Biochemist: This site on a DUF736 domain-containing protein from an unclassified Micavibrio mixes greasy side chains with acidic groups, amides and exposed backbone. How can an antibody Fv cover the first while finding hydrogen-bond partners for the rest?

The target is: MSIIANMKKQENGSFEGKLKTATLNLHLKLQPIGDAEANDNKPDFRAKIGSFEAGAGWNKISDNQNPYISVQIDAPEFPNPIYANLVQKDDQYILIWSRQN

The starting Fv is: VH: DVQLQESGPSLVKPSQTLSLTCSVTGDSVTSRHWSWIRKFPGNRLEYMGYVTLAGSAFYNPSLKSRISITRDTSKNQYYLDLNSVTTEDTATYYCANNALAYWGQGTLVTVSA VL: DIVLTQSPATLSVTPGNSVSLSCRASQSVSNNLHWYQQKSHESPRLLIKAASTLASGIPSRFSGSGSGTDFTLSINSVETEDFGMYFCQQHTLSGSTFGGGTKLEIK

Predicted starting complex, target first:
């Protein structure tokens, strides 16, 4: 499991930071969705890389009762989708990646 | 089963620190996350923060750096410290588990000169 | 902060009738929305967790529905013991907030 971003929570409820991996150095934004339409499968966040709509995020609660955001992003240049969890550690928000198999 | 009881002063002067204790019985303070909530005059509830079962704490940003939530595992208690209080901090203070299924009876704290 | 807006502020009802209380979130919270009852001089009591799951010991005349931003607490055949304040609450990574409450009173 690897930390791939340090994110900051903004006043408008978005989370922003730099997605940094071995080859990536990109601006990632999780933008909250506030539509009135209810939908069981609707994400809670849009995930953007720069201006690119890269994916989505969902509010989750872990078995230990810790809230987190499940993030899925993909792009044509990615060999596979990136699955990561945004969690709070002390007063910081970190995006933690693990290989999905 | 699980019971929570708040204790502490009912009157605090402005600029002082409000300190409250929650005594937990029927469960260990290390077994759950534990929260503080307050209810202002006019029926507005505010979630103040919680301490984790590992001893870390998370706070409502509106309370900035003037809140501290700690625990004492040997006494099976957890605590609220709220610094630099004003009359706006007058409220009924509740301790609860973080799922908010078990609540103390609440304690009214008045901040007045 | 995620703002929860409850409506109406006050709801007058004759016992035996059914009512619905609304909670709307400023951002999507999935099903992370909970309902509480508070009667005069009592502590809040958990009614519904996770939008629709009835809490232990709560009568089946209470039910919850919704997801995302719009949530409803329904009370089928209101009883005299049901009068009091009702609050919604959300708890996500964005923080934890309560709605302003709905007062359920006798008509």
């Amino acid at each position: 499991m690897s930390i791939i971003a340090n994110m900051k929570k903004q006043e408008n409820g978005s989370f922003e930071g730099k997605l940094k991996t071995a080859t990536l150095n990109l601006h990632l934004k999780l933008q909250p969705i506030g539509d009135a339409e209810a939908n069981d499968n609707k994400p809670d966040f849009r995930a953007k890389i720069g201006s690119f709509e890269a994916g989505a995020g969902w509010n989750k609660i872990s078995d230990n009762q810790n809230p987190y955001i499940s993030v899925q992003i993909d792009a044509p240049e990615f060999p596979n989708p990136i699955y990561a969890n945004l969690v709070q550690k002390d007063d910081q928000y970190i995006l933690i990646w693990s290989r999905q198999n | 089963d699980v019971q929570l009881q708040e204790s502490g002063p009912s009157l605090v002067k402005p600029s002082q620190t409000l300190s409250l204790t929650c005594s937990v019985t029927g469960d260990s303070v290390t077994s759950r996350h534990w929260s503080w909530i307050r209810k202002f005059p006019g029926n507005r509830l505010e979630y103040m923060g919680y301490v984790t079962l590992a001893g870390s704490a998370f706070y409502n940003p509106s309370l900035k750096s003037r809140i501290s939530i700690t625990r004492d595992t040997s006494k099976n208690q957890y605590y609220l410290d709220l610094n630099s209080v004003t009359t706006e901090d007058t409220a009924t203070y509740y301790c609860a588990n973080n799922a908010l299924a078990y609540w103390g009876q609440g304690t009214l704290v008045t901040v007045s000169a | 902060d995620i703002v929860l807006t409850q409506s109406p502020a006050t709801l007058s009802v004759t016992p035996g009738n059914s009512v619905s209380l609304s909670c709307r979130a400023s951002q999507s919270v999935s099903n992370n929305l909970h309902w509480y009852q508070q009667k005069s001089h009592e502590s809040p009591r958990l009614l519904i967790k996770a939008a629709s799951t009835l809490a232990s010991g709560i009568p089946s005349r209470f039910s919850g529905s919704g997801s995302g931003t719009d949530f409803t607490l329904s009370i089928n055949s209101v009883e005299t013991e049901d009068f009091g304040m009702y609050f919604c609450q959300q708890h996500t990574l964005s923080g934890s907030t309560f709605g302003g409450g709905t007062k359920l009173e006798i008509k």

Structural biologist: All the structures and outcomes here are computed predictions, plausible but unconfirmed by measurement. Numbering runs sequentially along each chain, and the parent is the best design so far.

Biochemist: What does heavy-chain Y50K do?

Structural biologist: The predicted effect is strongly negative. Y50, in CDR-H2, only grazes target N66 and P67, yet with lysine the antibody has no reliable placement. Perhaps a flexible, charged side chain cannot support this region as the ring does.

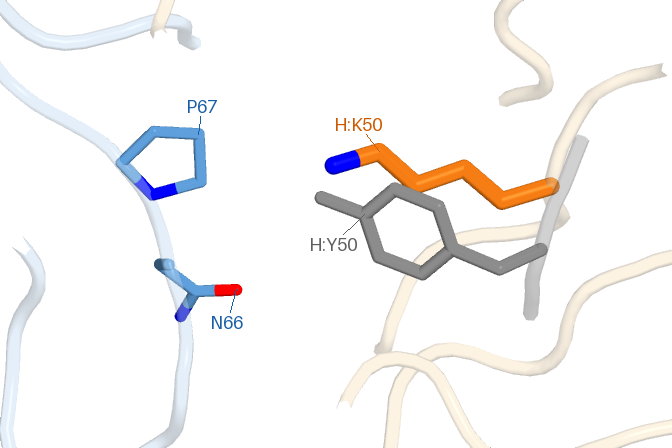
Heavy-chain Y50K near target N66 and P67, with the old side chain gray, the new one orange and target residues blue. These views use one predicted model apiece and draw its polar contacts as dashes; the discussion ignores those that don't recur across predictions.

Biochemist: And heavy-chain N98D/light-chain L93P?

Structural biologist: The modelled interface deteriorates badly, leaving no dependable pose. In the parent, heavy-chain N98 skims target Q65, while L93 in CDR-L3 nestles among target F15, P67, Y68, I69, L86 and Y93. Proline could spoil that hydrophobic fit, though the new aspartate may share the blame.

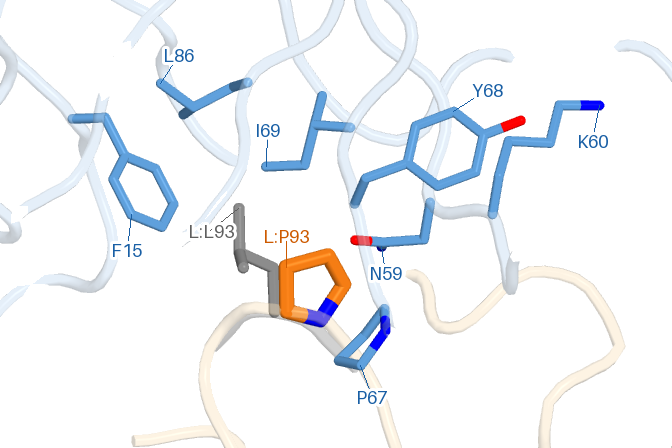
Light-chain L93P overlaid on the parent's pose, near target F15, P67, I69 and L86.

Biochemist: What about light-chain V29L/L93Y?

Structural biologist: The modelled interaction gets much weaker, and the pose becomes uncertain. V29, in CDR-L1, scarcely reaches target D44 and N59. Leucine might disturb that loop, or tyrosine might crowd the pocket around light-chain 93; this pair cannot tell us which.

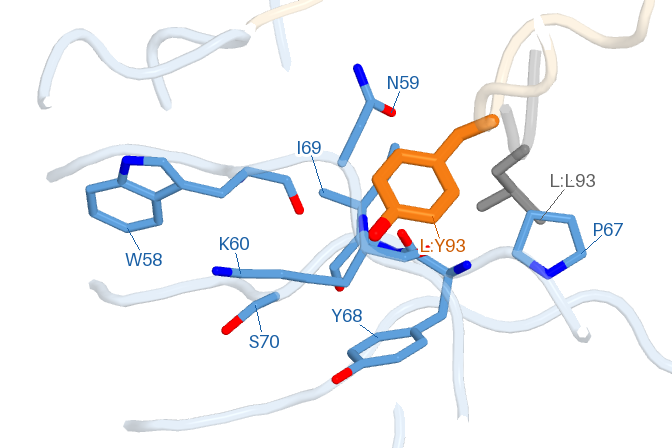
Light-chain L93Y overlaid on the parent's pose, near target W58, P67, Y68 and I69.

Biochemist: How does heavy-chain F58A/light-chain H91F fare?

Structural biologist: The modelled interface improves greatly, and this design becomes the parent. In CDR-L3, H91 rests against target P67, whereas phenylalanine reaches I61 too, plausibly suiting these nonpolar neighbours better. In CDR-H2, alanine gives up F58's contact with target Q88. Both mutations carry forward, and neither can take sole credit.

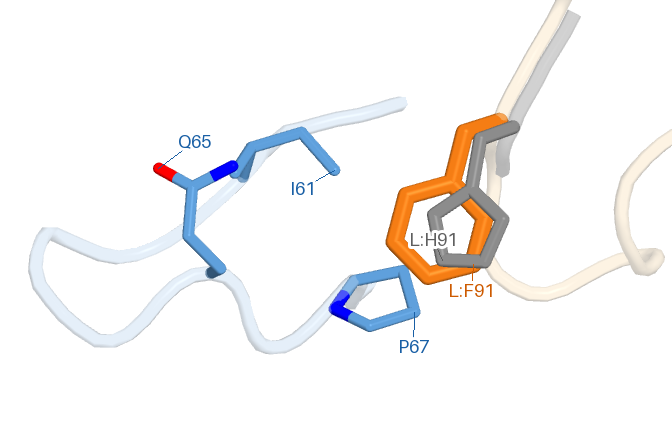
Light-chain H91F with target I61, Q65 and P67.

Biochemist: What happens with heavy-chain S56T/light-chain S30D?

Structural biologist: Its predicted effect is sharply negative, with no trustworthy pose. Heavy-chain S56 only brushes target D90, but light-chain S30 hydrogen-bonds to target D44 through both backbone and side chain. Aspartate there would set one carboxylate against another, so repulsion is a reasonable suspect.

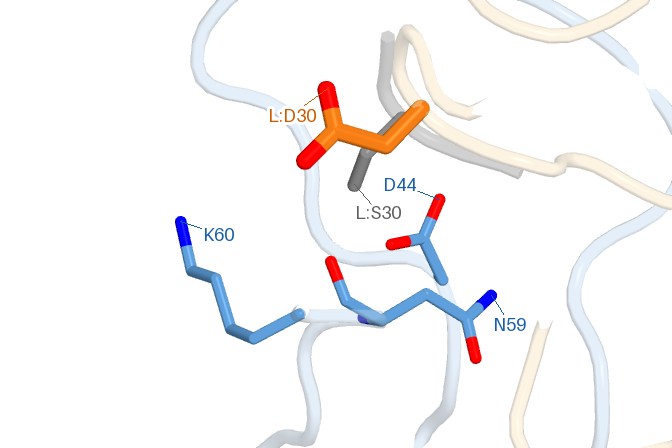
Light-chain S30D with target D44, N59 and K60.

Biochemist: And light-chain S94T?

Structural biologist: The modelled interaction gets weaker. This CDR-L3 position keeps its backbone hydrogen bond to target K9, and light-chain Q27 even gains one to the backbone of target N12. The contacts don't explain the decline.

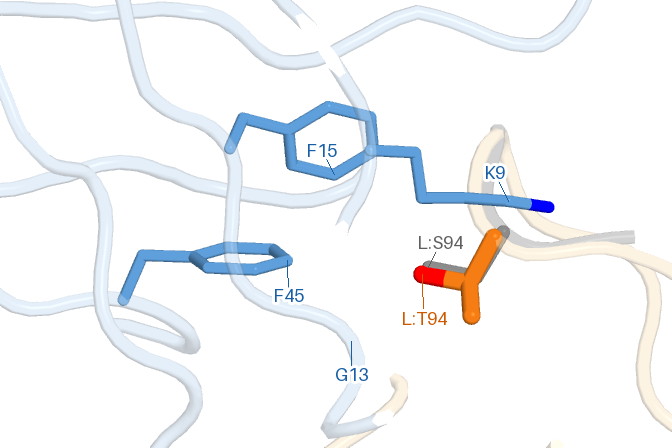
Light-chain S94T with target K9, G13, F15 and F45.

Biochemist: What of heavy-chain S56T/light-chain S94H?

Structural biologist: Here the modelled interface deteriorates. Histidine hydrogen-bonds to the backbone of target G13 and lies against G13, F15 and F45, but the bond to K9 disappears. Light-chain L93 also loses target P67, and heavy-chain T56 makes no lasting contact. The new contacts may come at the expense of more useful ones.

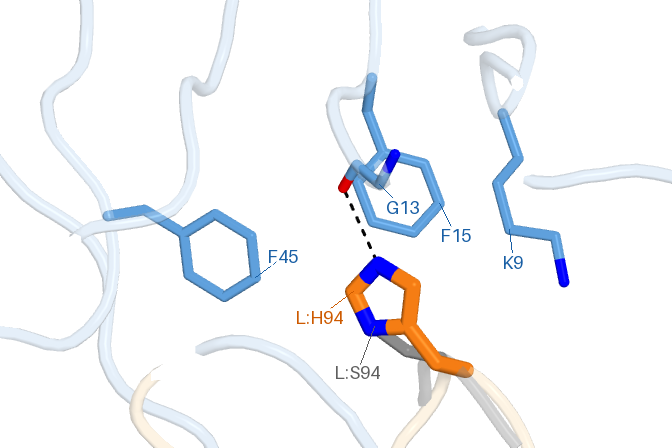
Light-chain S94H with target K9, G13, F15 and F45.

Biochemist: How about heavy-chain Y50D/light-chain S28T?

Structural biologist: That design has a large negative predicted effect. In CDR-L1, threonine keeps serine's bonds to target I33, D44 and N59, adding another to the I33 backbone. Aspartate loses the tyrosine's faint contact with target P67. Heavy-chain S56, N98 and A99 gain contacts, but packing is lost between heavy-chain H33 and target Q65, and between light-chain L93 and target P67. Given Y50K, I suspect the missing tyrosine, without clearing the threonine.

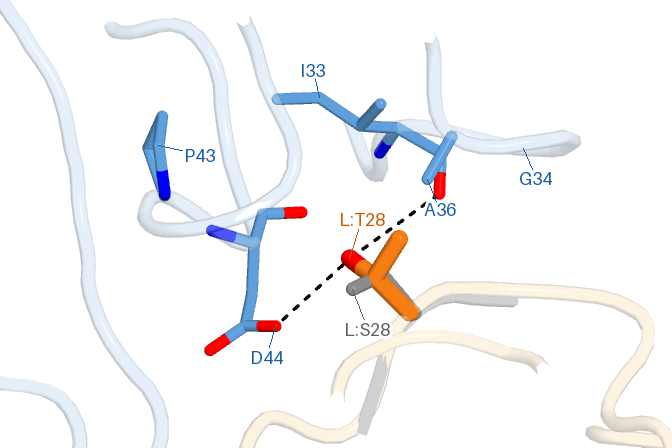
Light-chain S28T with target I33, G34 and D44.

Biochemist: What does light-chain S30A/L93F give?

Structural biologist: A far weaker modelled interaction, without a credible pose. Alanine removes the hydroxyl that bonds to target D44, while phenylalanine brings a rigid ring into leucine's pocket. Either could be responsible.

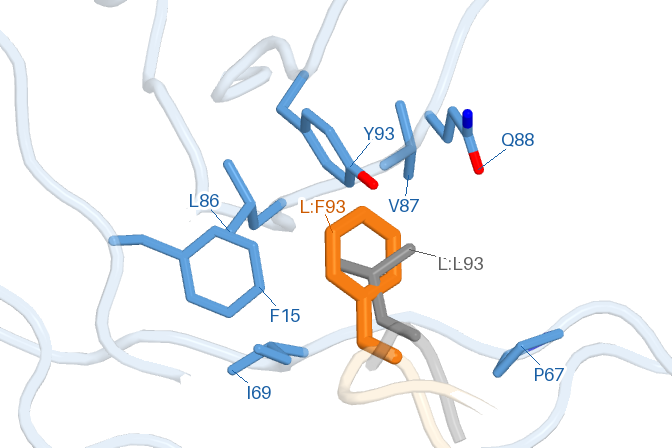
Light-chain L93F with target F15, I69, L86 and Y93.

Biochemist: And light-chain F91D?

Structural biologist: The modelled interface deteriorates severely, and the antibody cannot be placed with confidence. The ring lying against target I61 and P67 gives way to a carboxylate, which probably pays heavily for shedding water beside nonpolar groups.

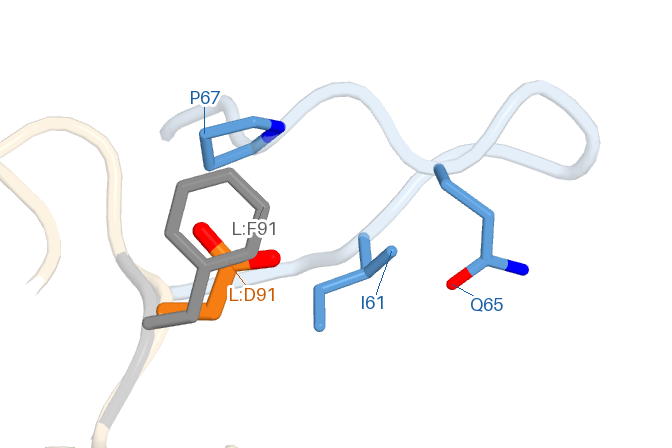
Light-chain F91D with target I61, Q65 and P67.

Biochemist: What comes of heavy-chain H33N?

Structural biologist: The predicted effect is positive, making this the new parent. In CDR-H1, histidine leans on target Q65 and hydrogen-bonds to N66. Asparagine keeps a bond to N66 and adds bonds to the backbone of N64 and Q65, so its compact amide seems better matched to this polar turn. Nearby, heavy-chain L53 now meets target N64, while heavy-chain N98 bonds to target Q65's backbone and heavy-chain A99 settles against the same residue.

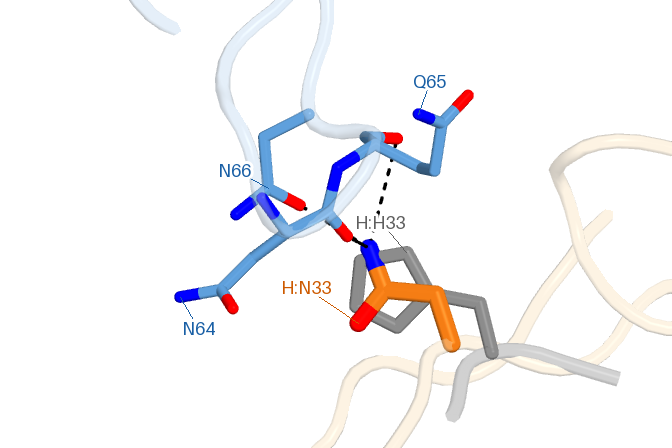
Heavy-chain H33N with target N64, Q65 and N66.

Biochemist: How does light-chain F91L compare?

Structural biologist: With leucine, the modelled interaction gets weaker. It still touches target I61 and P67, but heavy-chain N98 loses its packing against target Q65. Being nonpolar apparently preserves the pose, while the larger, flat ring may fit better.

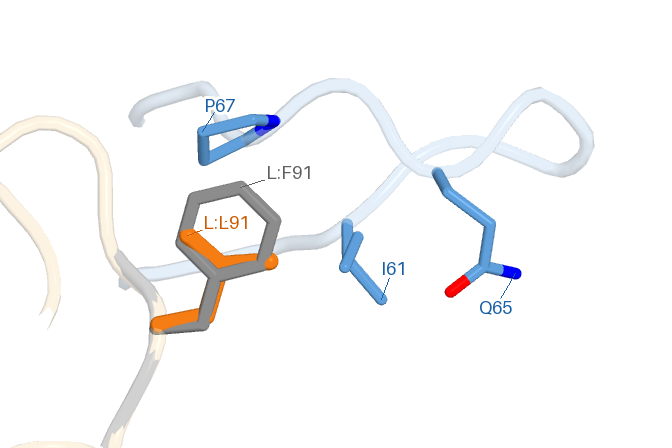
Light-chain F91L with target I61, Q65 and P67.

Biochemist: And light-chain V29R/N32R?

Structural biologist: The predicted effect is heavily negative, and no convincing pose emerges. In the parent's CDR-L1, N32 hydrogen-bonds to the backbone of target N59, and V29 sits at the fringe of the interface. Two long, charged side chains may overcrowd this loop, even with acidic target D44 nearby.

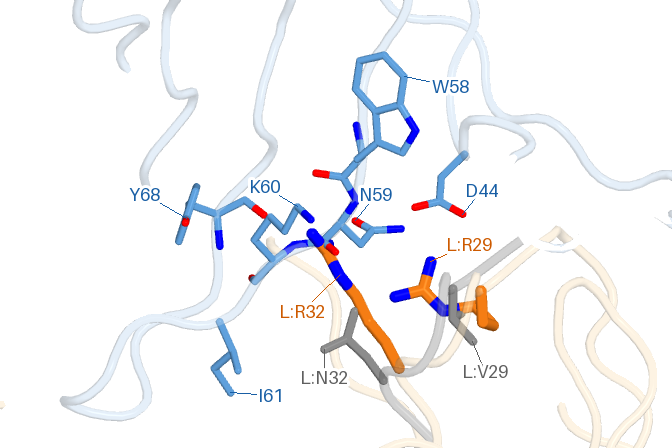
Light-chain V29R/N32R overlaid on the parent's pose, near target D44, N59, K60 and I61.

Biochemist: What does heavy-chain S56T do alone?

Structural biologist: The modelled interaction is essentially unchanged, so the parent stays. The glancing contact with target D90 goes, and light-chain S67 gains a hydrogen bond to target D40. This suggests that light-chain S30D and S94H drive the losses when paired with S56T, although those designs have a different parent.

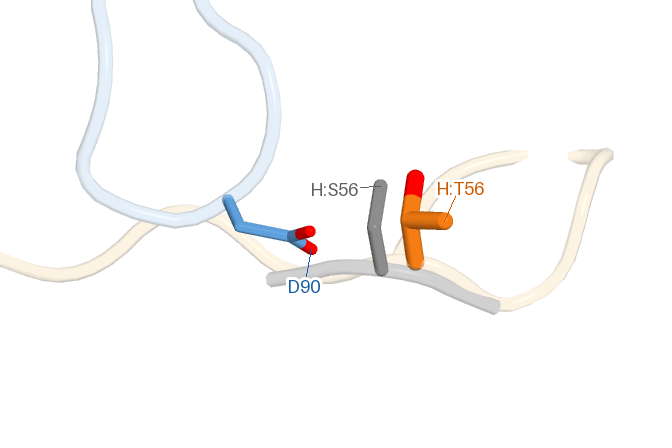
Heavy-chain S56T with target D90.

Biochemist: What about heavy-chain Y50W/light-chain Q27S?

Structural biologist: The modelled interface deteriorates a great deal. Tryptophan presses against target N66 and P67 more fully than tyrosine, but serine only skirts target P32, where glutamine packs. Heavy-chain N98 and A99 also lose their packing against target Q65, and light-chain F91 loses target I61. The bigger ring may displace its neighbours, though the two mutations aren't separated.

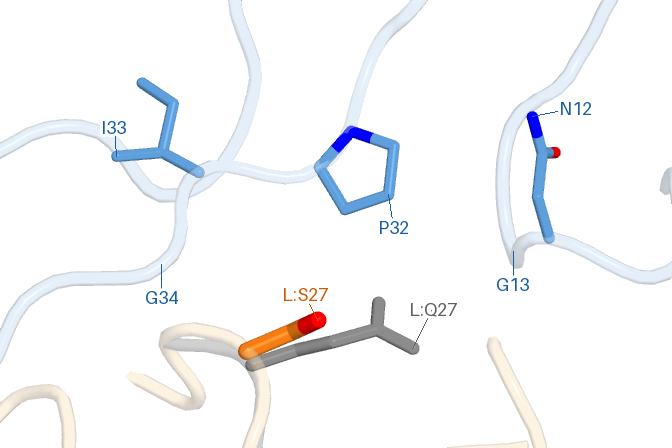
Light-chain Q27S with target P32, I33 and G34.

Biochemist: And light-chain L93Y by itself?

Structural biologist: The modelled interaction becomes far weaker, with no reliable pose. Leucine's pocket, here including target V87 and Q88, apparently cannot accommodate a larger ring with a hydroxyl. Tyrosine alone could therefore account for the V29L/L93Y result.

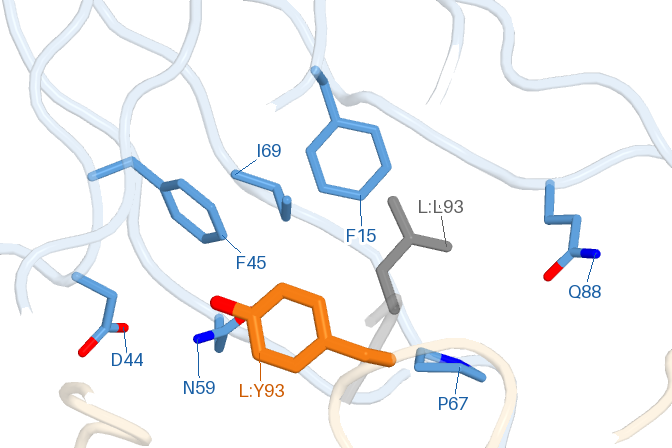
Light-chain L93Y overlaid on the parent's pose, near target F15, F45, P67 and I69.

Biochemist: Which design comes out best overall?

Structural biologist: The one carrying heavy-chain H33N/F58A and light-chain H91F. Its interface is confidently predicted and greatly improved over the start.

Its sequence is: VH: DVQLQESGPSLVKPSQTLSLTCSVTGDSVTSRNWSWIRKFPGNRLEYMGYVTLAGSAAYNPSLKSRISITRDTSKNQYYLDLNSVTTEDTATYYCANNALAYWGQGTLVTVSA VL: DIVLTQSPATLSVTPGNSVSLSCRASQSVSNNLHWYQQKSHESPRLLIKAASTLASGIPSRFSGSGSGTDFTLSINSVETEDFGMYFCQQFTLSGSTFGGGTKLEIK

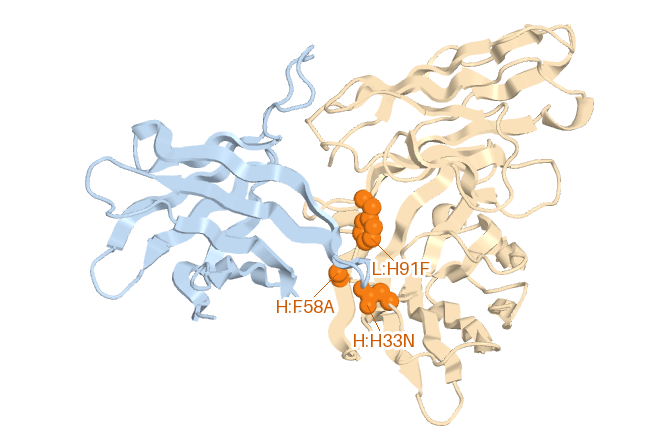
The final complex, with the target pale blue, the binder pale orange and side chains that differ from the start as orange spheres.

Biochemist: So what does this target want from a binder?

Structural biologist: The predictions favor fitted hydrophobic side chains flanked by small polar ones. Light-chain 93 calls for leucine among target F15, I69 and L86, and light-chain 91 for phenylalanine against target I61 and P67. On one flank, light-chain S28 and S30 hydrogen-bond to target D44, and light-chain N32 to the backbone of target N59. On the other, heavy-chain 33 does better with asparagine facing target N64 to N66. Heavy-chain Y50 is worth keeping despite its sparse contacts, as is light-chain S94.

The predictions disfavor aromatic rings at light-chain 93, a carboxylate at light-chain 91 and charge at heavy-chain 50. On the less certain evidence of paired mutations, they also discourage proline at light-chain 93, an acid facing target D44 and arginines at light-chain 29 and 32. Extra contacts alone do not assure a better modelled interface, especially when established ones give way.